Client: The target is a bacterial CBS domain-containing protein: MPIGEICNREVVVADTSLSVTEAAGLMRTHHVGDLVIVEDRGGRRHPVGILTDRDIAVEVVAAGVNPEALTAGDIMAAELATLGESEGLYEALRYMRDKGVRRMPVVDGDGALVGILTLDDLLTLFAEELTNVAKLLSRERQHETDVRR

My starting minibinder is: SNEEKRLVETLLKQIRLIIDIFADDEDLKEIIDELEELLEEVDENGGNVTEEQFEKFIELIKEIAERL

Backbone model:
Amino acid sequence: MPIGEICNREVVVADTSLSVTEAAGLMRTHHVGDLVIVEDRGGRRHPVGILTDRDIAVEVVAAGVNPEALTAGDIMAAELATLGESEGLYEALRYMRDKGVRRMPVVDGDGALVGILTLDDLLTLFAEELTNVAKLLSRERQHETDVRR
Amino acid sequence: SNEEKRLVETLLKQIRLIIDIFADDEDLKEIIDELEELLEEVDENGGNVTEEQFEKFIELIKEIAERL
């Protein structure tokens, strides 16, 4: 099950030059707690960071800094980990564990943004997989019982 | 069947990974402890997972997801 097929493709994005005030406005308007920060490379959006509402609360509000004087690029994390769209659910869980993150952009083979995946999305999908397997095994056990009658 | 056993083993490995991911999360400690106990029951039964145990795994995983 490739994660590109299951990731959330409705990603709220912003350029690195977007002000913190405008970024918070996007979060409010779109009812999201994070933005994927992108750069245009060859007409395609490439993720370069993630900005969260927690980043704003901690790095701007708590620090007493003017949010109109800072950009998304100024406060986003410098290192970004991404998942490839062809990776499976298990590999994605392992990678997110190794990186210690709860959300991660999903990219294509060229590094362009496809979507975003969160741990709660992965766990929800895993629970659905467990449900489907349980149903399959239940049907097989019932079939074997019926044959023996 | 051998395919069913391999599928179940793969799913159990994924559950063990979930436990590892959240092992130090104080808010999820009770749920993680329940997952560990359930895995121990399965291991003691030679890796066989009953329908009741599947339902419990599903419940616990969904509960973790809801709290994230």
């Amino acid at each position: 099950m490739p994660i590109g097929e299951i990731c959330n493709r409705e990603v709220v994005v912003a350029d690195t030059s977007l002000s913190v005030t405008e970024a918070a406005g996007l979060m409010r308007t779109h009812h999201v707690g994070d933005l994927v920060i992108v750069e245009d490379r060859g007409g395609r959006r490439h993720p370069v960071g993630i900005l969260t509402d927690r980043d704003i609360a901690v790095e701007v509000v708590a620090a007493g800094v003017n949010p109109e004087a800072l950009t998304a690029g100024d406060i986003m994390a410098a290192e970004l980990a991404t998942l490839g769209e062809s990776e499976g659910l298990y590999e994605a869980l392992r990678y997110m564990r190794d990186k210690g993150v709860r959300r991660m952009p999903v990219v294509d083979g060229d590094g362009a943004l496809v979507g975003i995946l969160t741990l709660d999305d992965l766990l929800t999908l895993f629970a659905e997989e467990l449900t489907n397997v349980a149903k399959l095994l239940s049907r097989e056990r019932q079939h074997e019982t019926d044959v023996r009658r | 069947s051998n395919e069913e056993k391999r599928l179940v083993e793969t799913l159990l490995k994924q559950i063990r990974l979930i436990i590892d991911i959240f092992a130090d999360d104080e808010d999820l400690k009770e749920i993680i402890d329940e997952l560990e106990e359930l895995l121990e029951e399965v291991d003691e039964n030679g890796g066989n997972v009953t329908e009741e145990q599947f339902e419990k795994f599903i419940e616990l995983i969904k509960e973790i997801a809801e709290r994230l």

Consultant: Every structure and binding effect discussed here is a computational prediction, not a measurement.

Client: What do you expect from alanine in place of binder Glu4 and tyrosine in place of Gln14?

Consultant: Likely improved binding. In the first helix, Ala4 still touches target Leu137 but removes a negative charge near target Glu140. Tyr14 keeps glutamine's contacts with target Tyr90 and Phe126, adds Leu89 and hydrogen-bonds to Tyr90's backbone. Less repulsion or fuller packing could be responsible. This becomes the current lead.

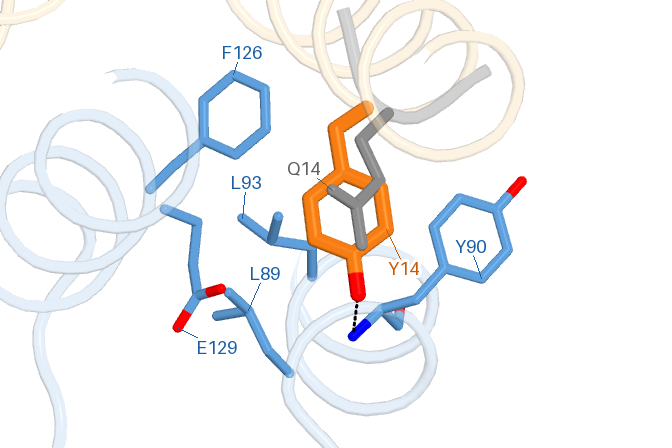
Tyrosine (orange) in place of Gln14 (gray), near target Leu89, Tyr90 and Phe126 (blue). Dashes in these pictures mark polar contacts in a single prediction; a bond that most other predictions lack is treated as absent in the text.

Client: How would you label valine in place of Tyr14, glutamate in place of Ile15 and leucine in place of Ile64?

Consultant: Neutral, as predicted, so the lead stays. Valine loses target Leu89 and the hydrogen bond, Glu15 settles against target Phe126, and Leu64 keeps target Leu123. Opposing effects could be hidden here.

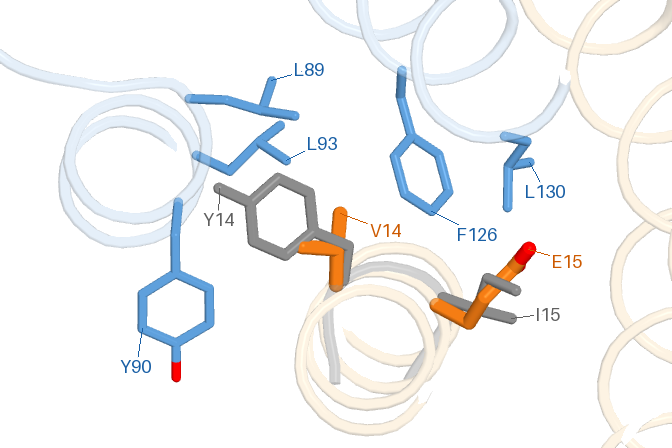
Valine and glutamate in place of Tyr14 and Ile15, near target Tyr90 and Phe126.

Client: Does leucine in place of Ile64 alone favor binding?

Consultant: It does in the model, and it joins the lead. This third-helix position still meets target Leu123, while binder Val8 gains target Val133 and binder Ile18 gains target Leu93 and Leu119. Leucine's different branching may seat the helices better, a benefit the previous variant's other substitutions perhaps cancel.

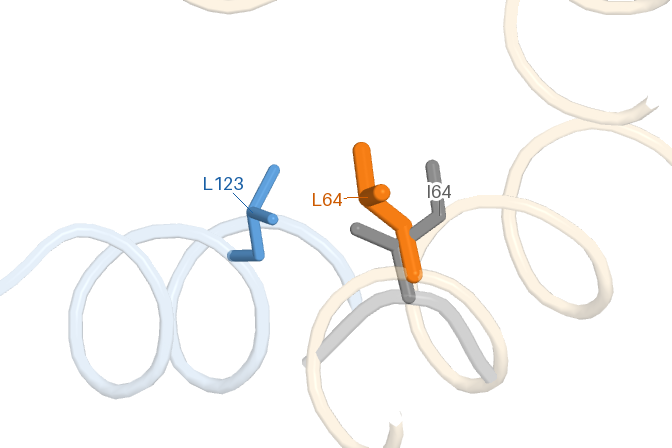
Leucine in place of Ile64, beside target Leu123.

Client: Is the complex more or less stable with proline in place of Ala4, glycine in place of Lys13 and glutamate in place of Asp20?

Consultant: About equally stable, by prediction. Pro4 adds target Leu136, Gly13 loses target Tyr90, and Glu20 preserves the salt bridge to target Arg97. None is kept.

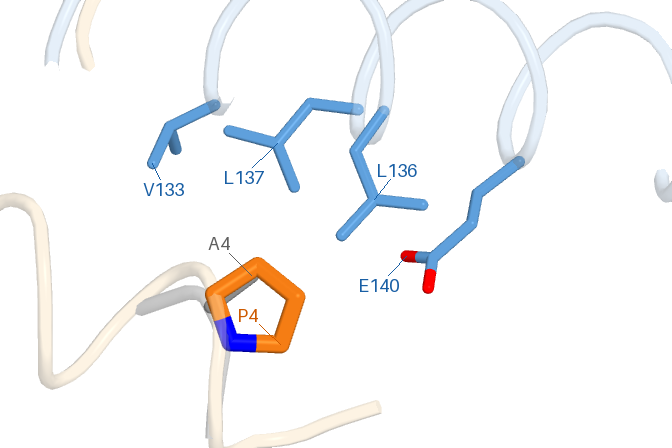
Proline in place of Ala4, near target Leu136 and Leu137.

Client: Does isoleucine in place of Leu17 bind more tightly than the current lead?

Consultant: No, just as tightly in the model. Isoleucine keeps target Tyr90, Leu93 and Arg94 and adds Arg97, so either aliphatic shape seems to fit.

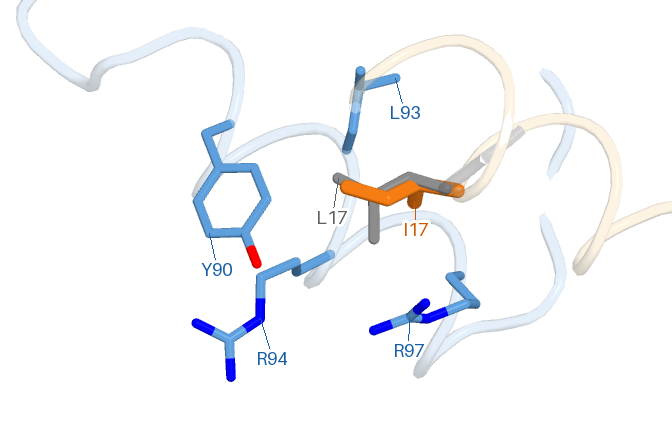
Isoleucine in place of Leu17, among target Tyr90, Leu93, Arg94 and Arg97.

Client: What happens with serine in place of Asp25?

Consultant: Predicted binding stays put. This loop residue loses its salt bridge to target Arg102, suggesting that the pair contributes little.

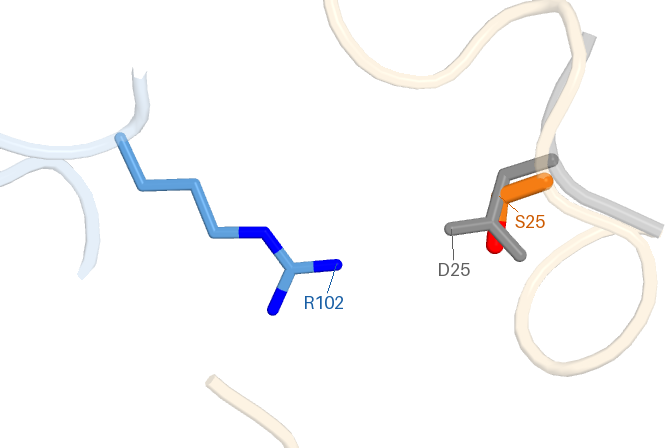
Serine in place of Asp25, near target Arg102.

Client: What is the outlook for methionine in place of Leu68?

Consultant: Likely comparable to the lead. The binder's last residue adds target Leu123 to Leu119 and Asp120, but a chain end may be too mobile to profit.

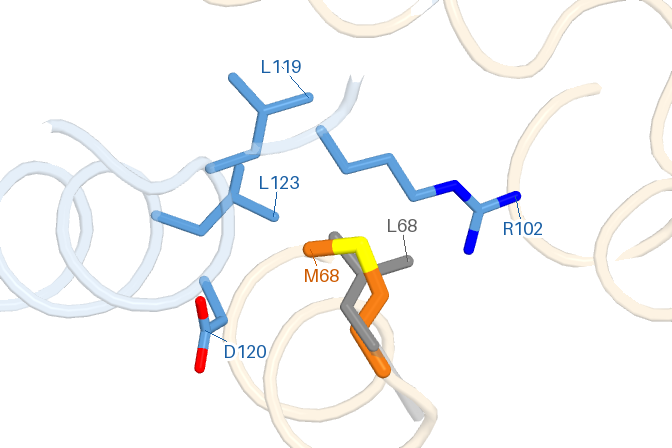
Methionine in place of Leu68, near target Leu119, Asp120 and Leu123.

Client: How do you rate tyrosine in place of Ile15 with tryptophan in place of Leu17?

Consultant: Strongly detrimental to predicted binding. Tyr15 rests on target Leu130, which isoleucine only grazes, and Trp17 loses target Arg94. Binder Val8, Leu11 and Tyr14 lose target Val133, Phe126 and Tyr90, respectively. One or both rings may crowd the helix out of position.

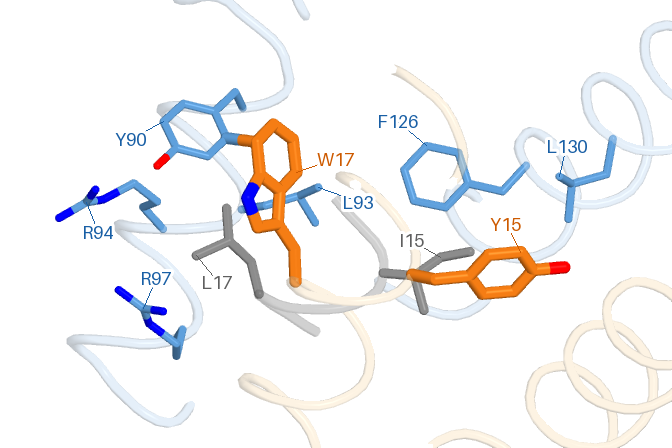
Tyrosine and tryptophan in place of Ile15 and Leu17, near target Tyr90, Leu93 and Leu130.

Client: Would arginine in place of Ala65 help or hinder?

Consultant: It is expected to hinder binding. Arginine keeps target Asp120 and Leu123 and even hydrogen-bonds to Thr124, but binder Val8 and Ile18 lose the contacts that came with Leu64. Its bulk probably disturbs the close fit that alanine allows.

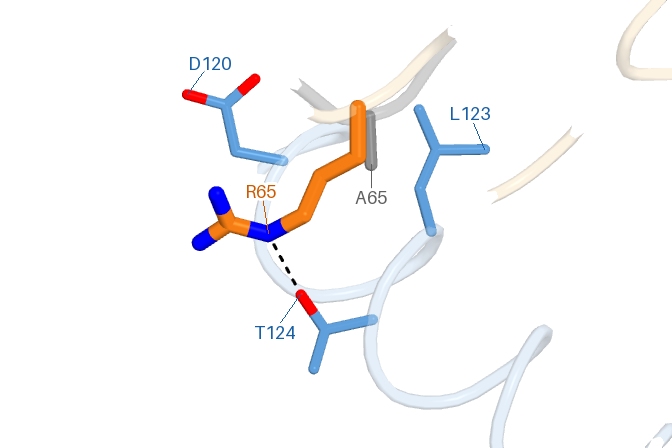
Arginine in place of Ala65, near target Asp120, Leu123 and Thr124.

Client: How stable is the complex with glutamine in place of Ile58?

Consultant: Far less stable, as modelled. Isoleucine sits against target Leu130 and Thr131, whereas glutamine finds no lasting partner. Binder Ile61 also loses target Phe126, and Ala65 loses Asp120 and Leu123. A polar amide seems unable to anchor the third helix on this greasy surface.

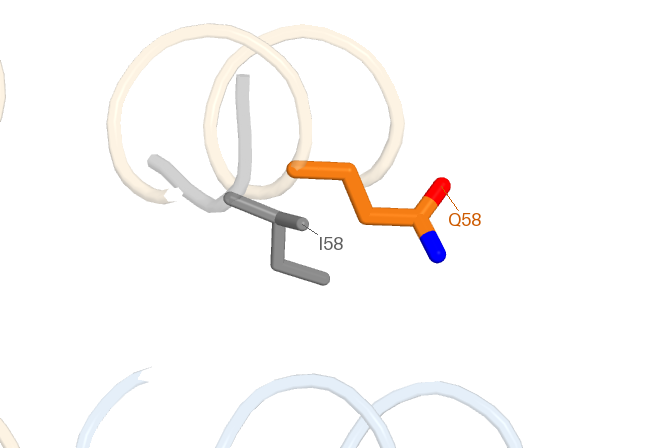
Glutamine in place of Ile58, with the old binder overlaid on the new pose.

Client: Is binding tighter with glutamine in place of Phe57?

Consultant: No, it is predicted to be weaker. Phenylalanine only brushes target Leu130, and glutamine makes no stable contact. Yet the binder shifts, and its Phe54 leaves target Leu130 and Val133. The ring may support the binder's own core.

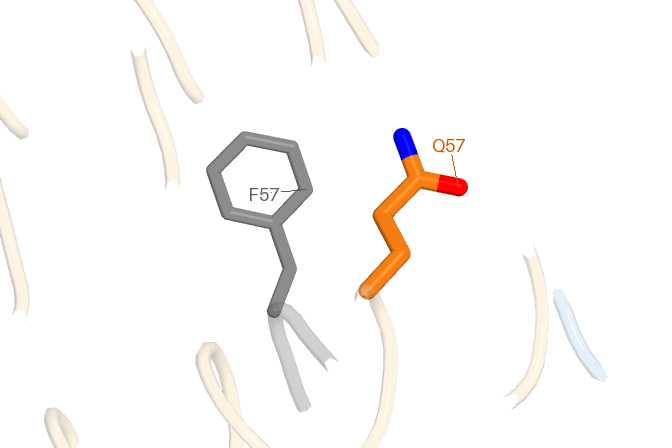
Glutamine in place of Phe57, with the old binder overlaid on the new pose.

Client: Suppose I introduce phenylalanine in place of Tyr14, methionine in place of Ile18 and leucine in place of Val49?

Consultant: Predicted binding drops sharply. Phe14 keeps tyrosine's packing partners, Met18 loses target Leu119, and Leu49, in a loop, just reaches target Arg141. The lost hydroxyl or altered packing at 18 could matter, but these contacts don't single out a cause.

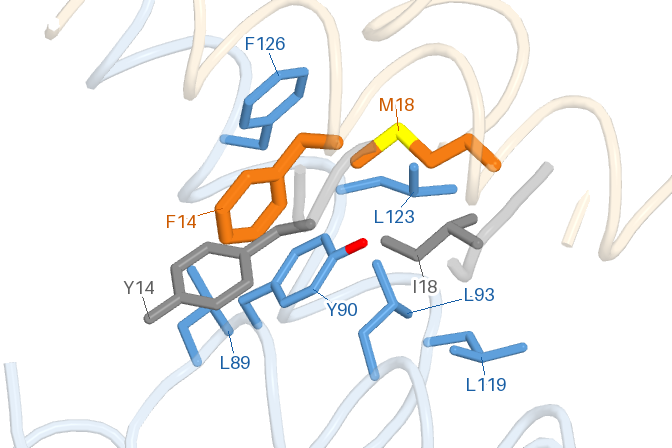
Phenylalanine and methionine in place of Tyr14 and Ile18, near target Tyr90, Leu119 and Phe126.

Client: What do you expect from glutamine in place of Glu55?

Consultant: Likely similar binding. Neither side chain steadily touches the target, which may be why the charge is dispensable.

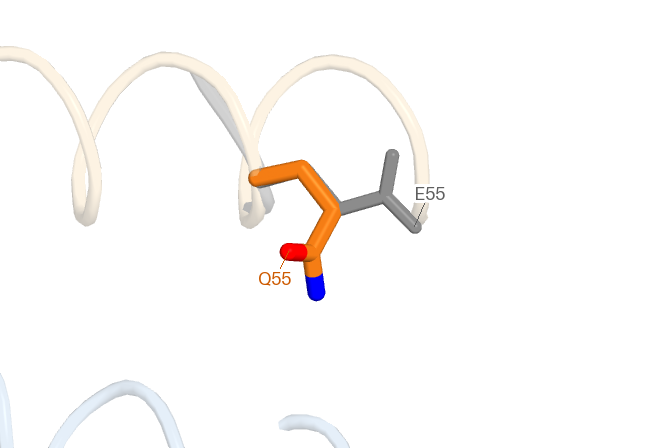
Glutamine in place of Glu55, with no target residue close by.

Client: What label fits glutamate in place of Asp20 with methionine in place of Leu68?

Consultant: Neutral, by prediction. The longer acid still pairs with target Arg97, and methionine again adds target Leu123 without evident benefit.

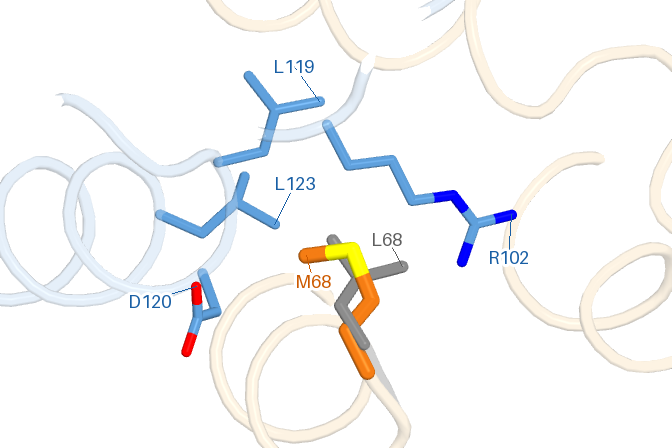
Methionine in place of Leu68, beside target Leu119, Asp120 and Leu123.

Client: Do alanine in place of Leu7 and isoleucine in place of Leu11 favor or disfavor binding?

Consultant: Neither, in the model. Ala7 lets go of target Val133, and Ile11 loses target Glu129 but holds Phe126 and Leu130, which may be the contacts that matter. The lead is unchanged.

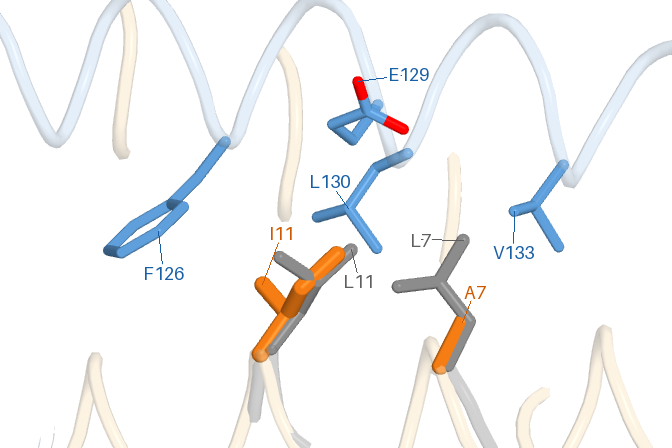
Alanine and isoleucine in place of Leu7 and Leu11, near target Phe126, Leu130 and Val133.

Client: How stable is the complex with lysine in place of Leu7, methionine in place of Phe22 and isoleucine in place of Phe54?

Consultant: More stable, as computed, and all three enter the lead. Lys7 still touches target Val133. Met22 keeps target Leu119 but loses Arg102, and Ile54 keeps Leu130 but loses Val133, Ala134 and Leu137. Meanwhile, binder Ile21 gains target Met96 and binder Glu51 gains target Leu137. Smaller side chains may let neighbors settle closer, though no single substitution can be credited.

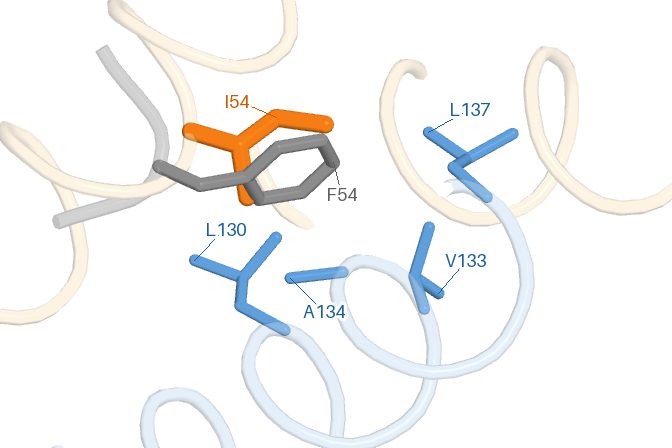
Isoleucine in place of Phe54, near target Leu130, Val133, Ala134 and Leu137.

Client: Does alanine in place of Leu68 tighten binding?

Consultant: No, predicted binding is about as tight. Alanine gives up target Leu119 and only skims Asp120 and Arg102, again suggesting a forgiving chain end.

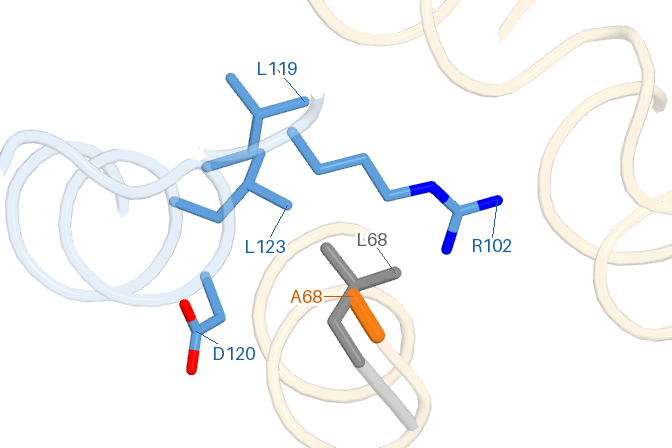
Alanine in place of Leu68, near target Arg102, Leu119 and Asp120.

Client: What happens with isoleucine in place of Ala4, valine in place of Lys13 and tyrosine in place of Glu51?

Consultant: Expected binding holds steady. Ile4 leans on target Leu136 and Val13 keeps target Tyr90. Tyr51 trades target Leu137 and a salt bridge to Arg141 for packing against Ala134, Ser138 and Arg141, apparently without net gain. None is kept.

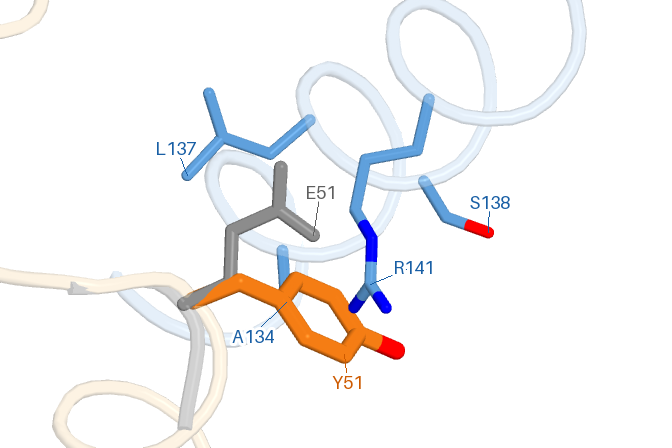
Tyrosine in place of Glu51, near target Ala134, Ser138 and Arg141.

Client: Which design is best overall?

Consultant: The one carrying Ala4, Lys7, Tyr14, Met22, Ile54 and Leu64, predicted to bind far better than the starting design, with a confidently modelled interface: SNEAKRKVETLLKYIRLIIDIMADDEDLKEIIDELEELLEEVDENGGNVTEEQIEKFIELIKELAERL

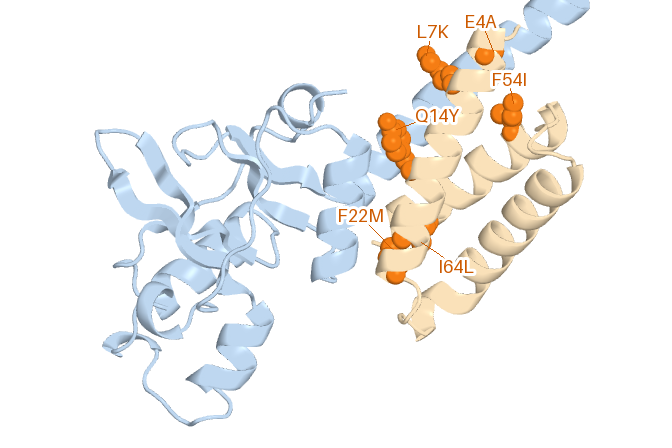
The final complex, with the target pale blue, the binder pale orange and side chains that differ from the start as orange spheres.

Client: What does this target want from a binder?

Consultant: The predictions favor two helices laying nonpolar side chains across target Tyr90, Leu93, Leu119, Leu123, Phe126 and Leu130. On the binder's first helix, that means aliphatic residues at 11, 17, 18 and 21, probably with tyrosine at 14. On the third, it means isoleucine at 58 and 61, leucine at 64 and a small residue at 65, supported by Phe57.

Either acid at binder position 20 pairs with target Arg97, while 25, 55 and 68 look tolerant. The predictions argue against glutamine at 57 or 58, arginine at 65, large rings at 15 and 17 together, and the combination of Phe14, Met18 and Leu49. Overall, they favor a close fit of both helices over extra contacts from one bigger side chain.